A tyrosine sits on a strand of our target, next to a surface built mostly from helices, and it makes a good landmark for the whole site. The target was a phage associated protein from Gammaproteobacteria, possibly a single domain of it, and the binder was a nanobody.

The target sequence: MANLTIEYGSLFRKEFANFPVKDQDAIVEFVEHIQNFGFTNLEGRNKSSDNVHKNDPHFAQKVKYARENHLWHYHIGILAFDLSKPFGDRTSEYVLHYQRVSDRVKIVDYSAHPPFNLPTASYLR

The starting nanobody: QVQLQESGGGLVQAGGSLRLSCAASGSTSGADRLGWYRQAPGKQRELVAVILFGVTRYADSVKGRFTISRDNAKNTVYLQMDSLRPEDTAVYYCNAHISGGNPGTYWGQGTQVTVSS

Predicted starting complex, target first:
């Protein structure tokens, strides 16, 4: 059983009730998974958000912002996982954004990917 | 801090009903998440029902049969379990995750539910 402290951004808290039911379910499933297993055996691709594609027009700015804010993103299976990819590296149209420092995890937003956009600073509060 | 105590478990025939209660010894008003989990012998603990930011969600295996509710005045969370099946047999745990006030993750000691065929 993982020993994570899970927190939520204040805008994420306010917006959660308005998410589609399937998206709410996917988010709950992720939280359950990391509380039980940590980041082991995740189906989707899970990466530090400083892993920005070298051709991104905002490469340097995104790397700096992601590193300073400890940002990660998880391919959460919304709308579905791409099953042509292996378990643990499956992509999906939407990613869940979270901050990760030691054993603390703060869930802050989810958004389409592509494009690769990071949560704005207001979502990190 | 917060202490959680479950009650209402017991032996019931398939198709029957039980109501579980989880009494808290401290305020859960700052709880992000209040929920019920269960663990059958030889299995991992699994989510049954959760209230997350006021929104209820259920495991697929219990949708339509179980109802989670909360009485803030009594600091109590309930799980109404209807149309019980033998596969619902487990120890049921109450859980609270609180970000403010009394921060932390709190678990009850569990209550046994046994559904006979």
């Amino acid at each position: 059983m993982a020993n994570l402290t899970i927190e939520y951004g204040s805008l994420f808290r306010k917006e959660f009730a308005n998410f589609p039911v399937k998206d709410q379910d996917a988010i709950v499933e992720f939280v359950e998974h990391i509380q039980n297993f940590g980041f082991t055996n995740l189906e989707g691709r899970n990466k530090s958000s400083d892993n920005v594609h070298k051709n991104d027009p905002h490469f340097a700015q995104k790397v700096k912002y992601a590193r300073e804010n400890h940002l990660w993103h998880y391919h959460i299976g919304i709308l579905a996982f791409d099953l042509s990819k292996p378990f643990g590296d499956r992509t999906s149209e939407y990613v869940l954004h979270y901050q990760r420092v030691s054993d603390r995890v703060k869930i802050v937003d989810y958004s389409a990917h592509p494009p690769f956009n990071l949560p704005t600073a207001s979502y990190l509060r | 801090q917060v202490q959680l105590q479950e009650s209402g478990g017991g032996l019931v025939q398939a198709g029957g009903s039980l109501r579980l209660s989880c009494a808290a010894s401290g305020s859960t008003s700052g709880a992000d998440r209040l929920g019920w989990y269960r663990q059958a012998p030889g299995k991992q603990r699994e989510l049954v029902a959760v209230i997350l930011f006021g929104v209820t969600r259920y495991a697929d295996s219990v949708k339509g049969r179980f109802t989670i509710s909360r009485d803030n005045a009594k600091n109590t969370v309930y799980l109404q379990m209807d149309s019980l099946r033998p596969e619902d047999t487990a120890v049921y745990y109450c859980n609270a995750h609180i970000s403010g006030g009394n921060p932390g993750t709190y678990w009850g000691q569990g209550t046994q539910v046994t559904v006979s065929s």

Every structure and binding change here is a computational prediction, not something anyone observed. Numbering runs sequentially along each chain, without an antibody scheme.

That tyrosine was the target's Y8. The nanobody's CDR2 loop covered it and the helical residues F16 and A17, while CDR1 reached the target's R13 and Q35, and CDR3 met I6. Framework residues joined in at the target's D25, E32 and F37. Each candidate was built on the best design so far, the incumbent, and compared with it.

## Valine to serine in CDR2

We began with V55S, whose predicted binding was weaker than the incumbent's. The binder's valine had rested against the target's F16 and A17, and with serine no reliable bound structure emerged. A small polar side chain presumably covered that greasy patch poorly.

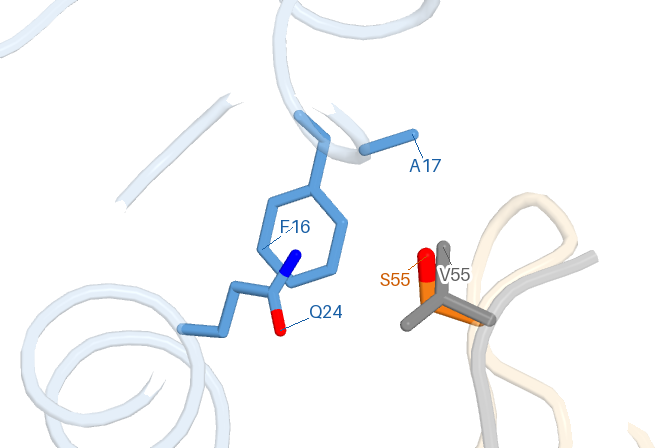
V55S, laid onto the earlier design's pose, near target F16, A17 and Q24, with the old side chain gray, the new one orange and the target's residues blue. Each close-up shows one of several predicted models, with close polar atoms joined by dashes; the description keeps to bonds found in a majority of the models.

## Two sides of the tyrosine

For D32V/L52I, predicted binding deteriorated. The binder's D32 and L52 had both touched the target's Y8, with D32 also forming a salt bridge to R13 and L52 reaching F16. The candidate could not be placed with confidence. Either the lost charge or isoleucine's earlier branching could have been responsible.

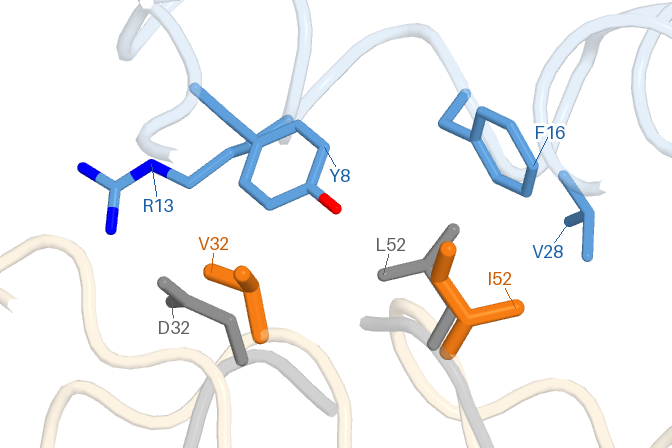
D32V/L52I beside target Y8, R13, F16 and V28.

## A hydroxyl and an amine

F53Y/H97K was compared with the incumbent, and its modelled binding was judged worse. The binder's F53 had nestled among the target's Y8, R13 and F16, while H97 had hydrogen-bonded to the backbone of I6. With two edits and no dependable structure, we cannot blame either alone.

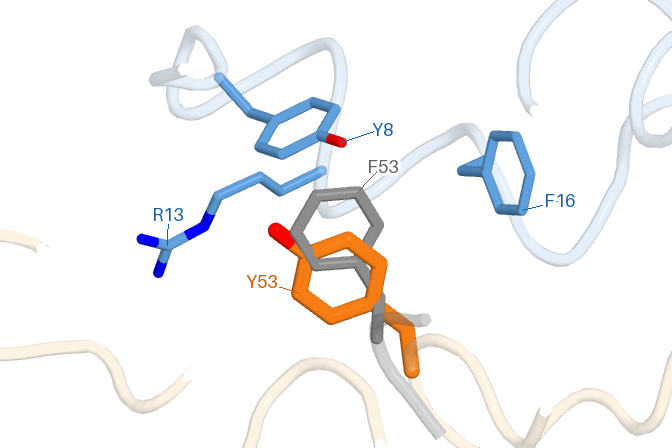
F53Y with target Y8, R13 and F16.

## Aspartate and proline in CDR2

The interaction computed for L52D/V55P lost strength, and its placement was uncertain. Both original side chains had leaned on the target's F16. Aspartate brought a charge to a nonpolar surface and proline constrained the backbone, either of which might have unsettled the loop.

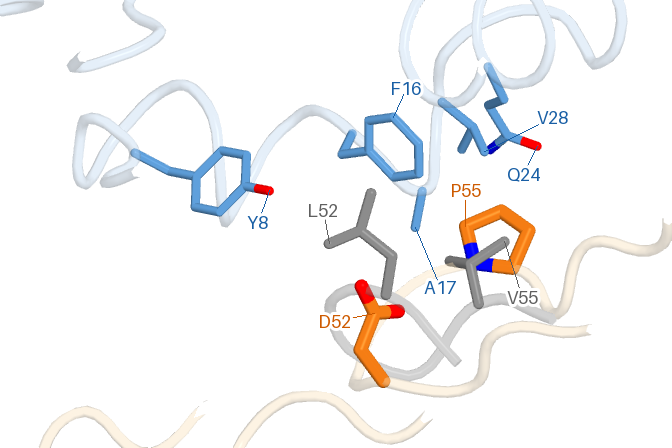
L52D/V55P, laid onto the earlier design's pose, near target Y8, F16 and A17.

## Tryptophan at 52

Our model estimated that L52W diminished binding, and it offered no trustworthy complex. Tryptophan is hydrophobic like leucine, but much larger and stiffer. The space against the target's Y8 and F16 therefore seemed to demand a particular shape as well as a greasy surface.

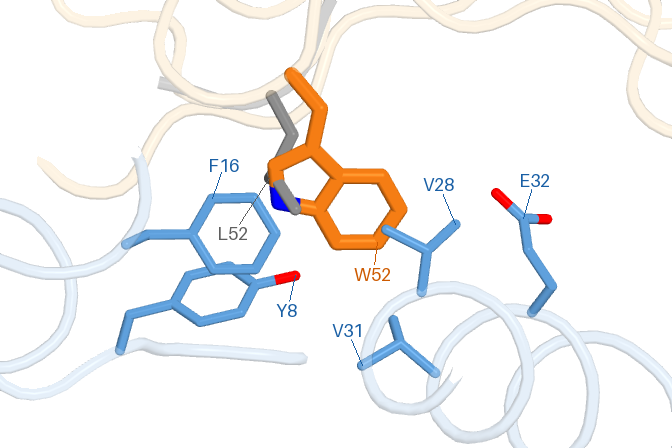
L52W among target Y8, F16, V28 and V31.

## Arginine to tyrosine

Next came R57Y, with predicted binding on par with the incumbent's. The binder's arginine had formed a salt bridge with the target's D25. Tyrosine instead lay along D25 and V28 and hydrogen-bonded to E29, apparently an even trade. The starting design stayed in place.

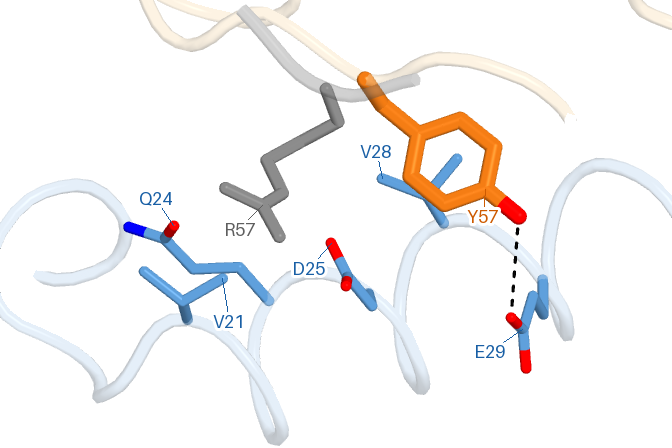
R57Y beside target D25, V28 and E29.

## Leucine at 32

With D32L, binding was expected to deteriorate, and no convincing arrangement was found. Leucine could in principle still touch the target's Y8, but could not pair with R13. This single edit suggested that the binder's negative charge mattered here.

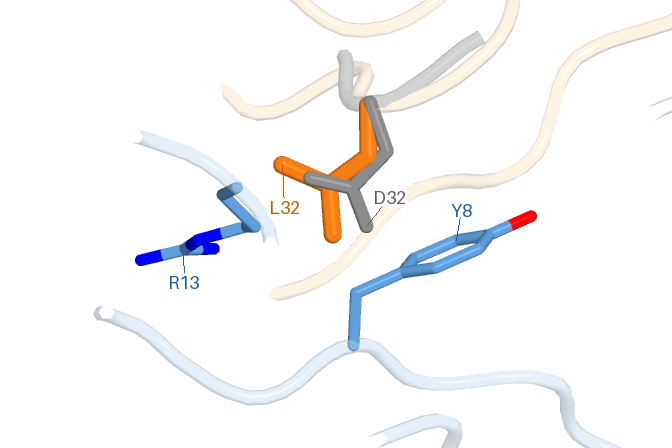
D32L with target Y8 and R13.

## Tryptophan in CDR3

Set against the incumbent, H97W was predicted to bind worse. The binder's histidine had both touched the target's I6 and hydrogen-bonded to its backbone. The candidate had no reliable structure, but the larger ring may have been hard to accommodate beside the strand.

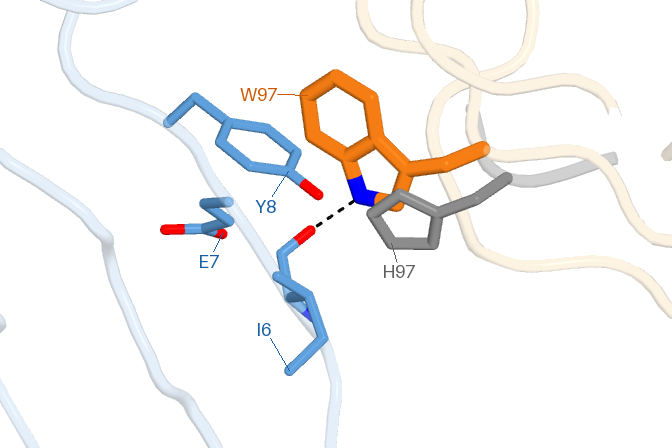
H97W near target I6, E7 and Y8.

## Two hydroxyls in CDR2

The modelled interaction of F53Y/V55T lost strength, leaving no clear bound position. Each edit put a hydroxyl on a side chain that had contacted the target's F16. Burying unpaired polar groups is costly, a plausible explanation, although neither edit was tested alone.

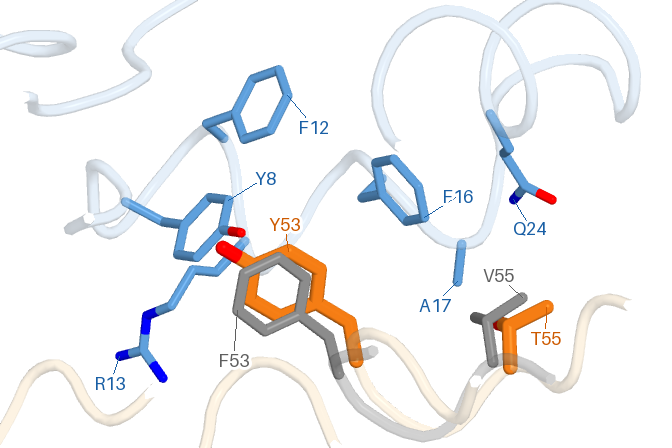
F53Y/V55T facing target Y8, R13, F16 and A17.

## Replacing two arginines

Our model estimated that R33K/R57Y boosted binding greatly. At binder position 33, a hydrogen bond to the target's Q35 gave way to a salt bridge with E32. The binder's Y57 lay across D25, V28 and E29, hydrogen-bonding to E29. Since R57Y alone had been neutral, the gain probably came from the lysine or from the combination. Both edits were carried forward.

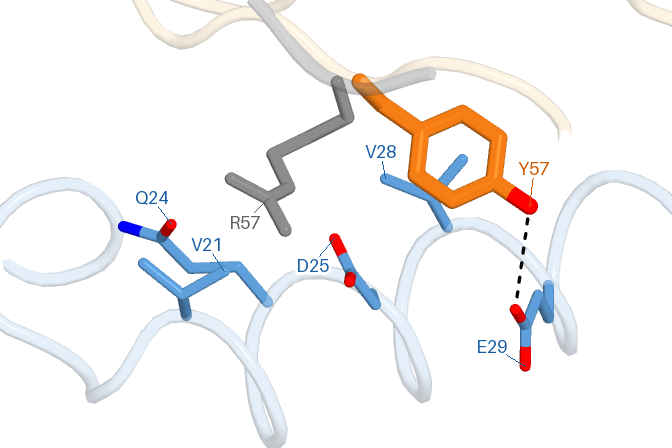
R57Y alongside target D25, V28 and E29.

## Glutamine at 52

We then assessed L52Q, and its predicted binding was far weaker than the new incumbent's, with no credible complex. Glutamine is close to leucine in size, so its polar amide was the likely problem against the target's Y8 and F16 rings.

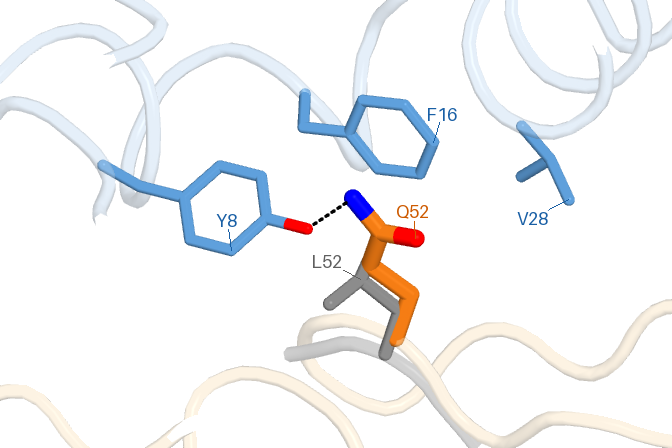
L52Q with target Y8, F16 and V28.

## Glutamine at 97

For H97Q, predicted binding improved. The hydrogen bond from this position moved from the target's I6 backbone to Y8, perhaps because a slim, flexible amide could reach it well. The binder's D32 regained contact with Y8 and K33 added contacts to V31 and Q35, while K63 lost its salt bridge to D25. This candidate became the incumbent.

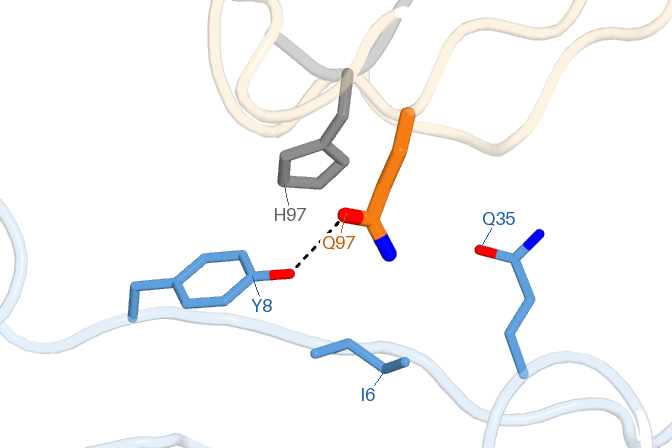
H97Q among target I6, Y8 and Q35.

## Lysine to tryptophan

K33W was weighed against that design, and its computed binding was judged better. Lysine's polar links to the target's E32 and Q35 disappeared, and tryptophan settled on V28 and V31. The binder's framework also rearranged its contacts: R45 hydrogen-bonded to N36 and the L47 backbone to E32, while Y37 let go of E32. Covering the two valines, together with those shifts, seemingly outweighed the salt bridge. The edit was kept.

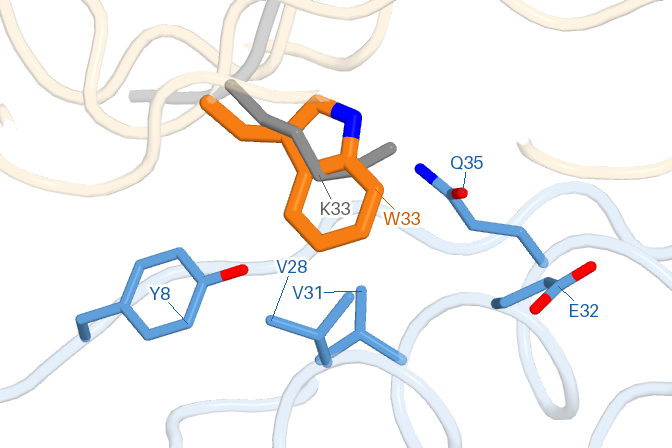
K33W facing target V28, V31, E32 and Q35.

## Edits in CDR2 and CDR3

The predicted interaction of V55W/S99E lost a great deal of strength. The binder's W55 kept the target's F16, left A17 and reached Q24 and V28, while E99 turned a hydrogen bond with R13 into a salt bridge. However, the binder's V50 lost V28 and Y57 lost its bond to E29. The big ring may have displaced its neighbors, though the glutamate could also have contributed.

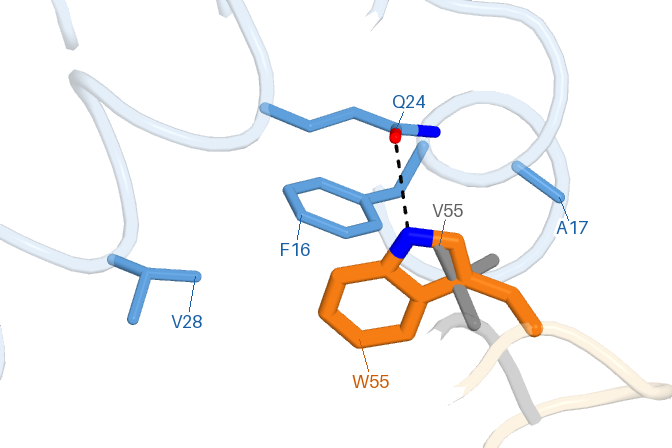
V55W beside target F16, A17, Q24 and V28.

## Leucine at 33

Our model estimated that W33L diminished binding. Where tryptophan had covered the target's V28 and V31, leucine only grazed Y8 and V31. The binder's R45 and L47 lost their backbone hydrogen bonds, and new contacts to E32 and Q35 evidently did not compensate. Leucine was probably too short to span this gap.

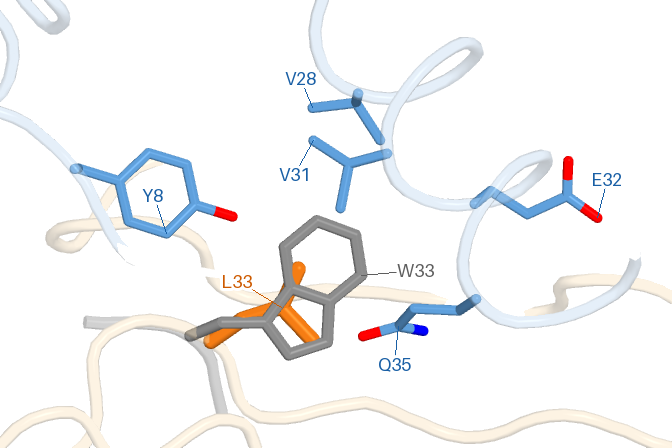
W33L near target Y8, V28 and V31.

## Methionine and phenylalanine

Then came L52M/Y57F, whose predicted binding was weaker than the incumbent's. Methionine preserved the contacts with the target's Y8 and F16. Phenylalanine, lacking a hydroxyl, lost the bond to E29 and shifted toward F16 and Q24. That lost bond was a reasonable suspect, but the edits were not separated.

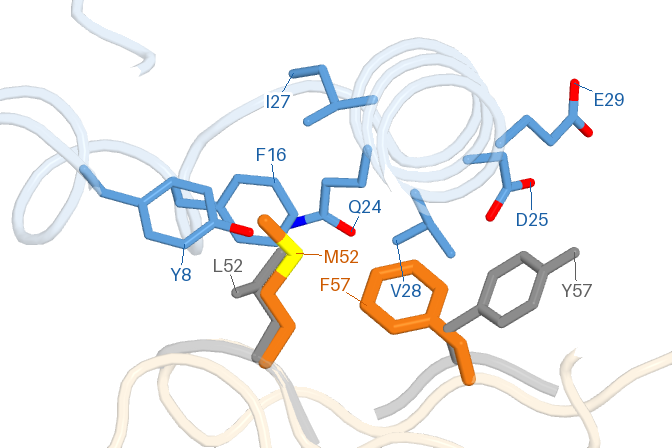
L52M/Y57F among target Y8, F16, Q24, V28 and E29.

## Positions 54 and 56

For G54D/T56I, computed binding improved, and both edits were adopted. Neither binder position touched the target steadily before or after, and the binder's V50 even lost its contact with V28. The contacts did not explain this result, and an effect on loop shape is only a guess.

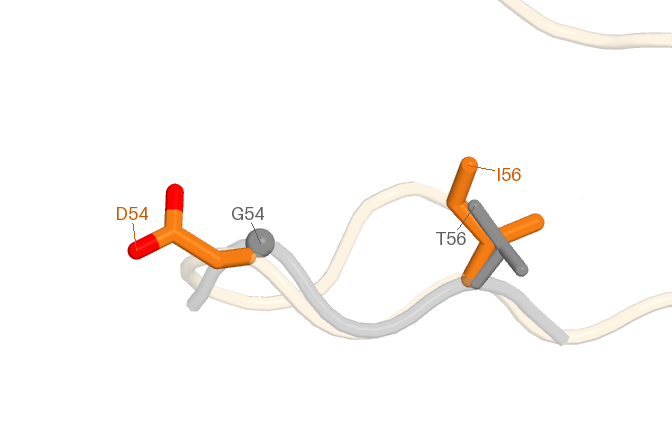
G54D/T56I, with no target residue close enough to be drawn.

## A pair of leucines

Against the incumbent, V55L/S99L was predicted to bind worse. The binder's L55 met the target's F16 and A17 just as valine had, and position 99 still only brushed R13. The binder's T105 even gained a hydrogen bond to the I6 backbone, so the contacts gave no clear reason for the decline.

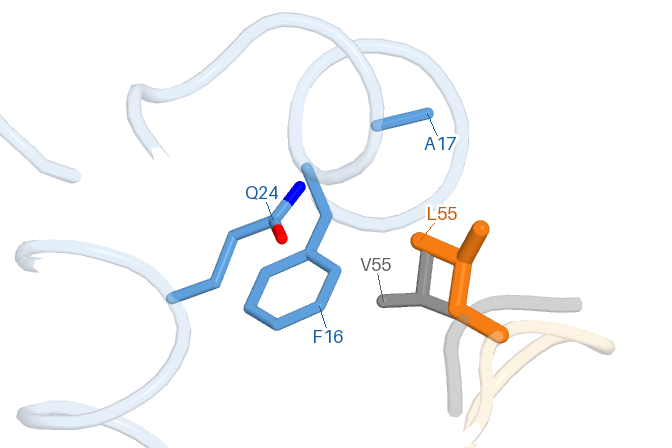
V55L with target F16, A17 and Q24.

## What this target wants

The best design overall carried R33W/G54D/T56I/R57Y/H97Q. It had a confidently modelled interface and was predicted to bind far better than the start.

The final nanobody: QVQLQESGGGLVQAGGSLRLSCAASGSTSGADWLGWYRQAPGKQRELVAVILFDVIYYADSVKGRFTISRDNAKNTVYLQMDSLRPEDTAVYYCNAQISGGNPGTYWGQGTQVTVSS

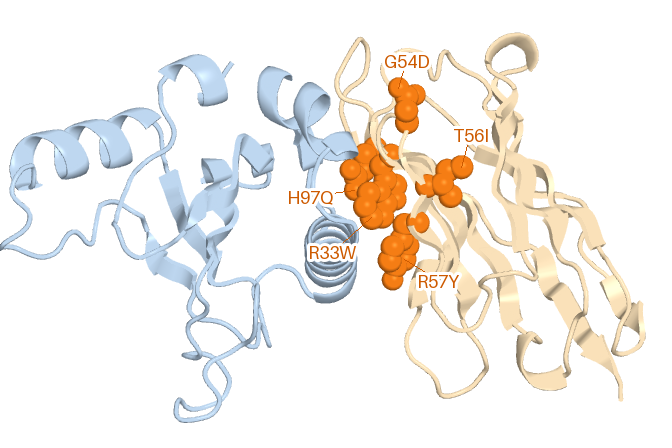
The whole final complex, with the target pale blue, the binder pale orange and side chains that differ from the start as orange spheres.

The predictions favored a closely fitted hydrophobic center, with binder L52, F53 and V55 covering the target's Y8, F16 and A17. Every candidate that altered this trio fared worse, although F53 was never changed alone.

Around that center, they favored aspartate at binder position 32 for the target's R13, tryptophan at 33 to cover V28 and V31, and glutamine at 97 to hydrogen-bond with Y8. Tyrosine at 57 offered a ring for V28 and a hydroxyl for E29, though by itself it only matched arginine. Binder framework residues Y37, Q44, R45 and L47 held the target's stretch from E32 to F37, and the D54 and I56 pair was favored without steady contact.

The predictions argued against polar groups or extra bulk in the central trio, removing the charge at 32, leucine at 33 and tryptophan at 97. Here, a side chain's fit appeared to count for more than simply adding a salt bridge or greasy surface.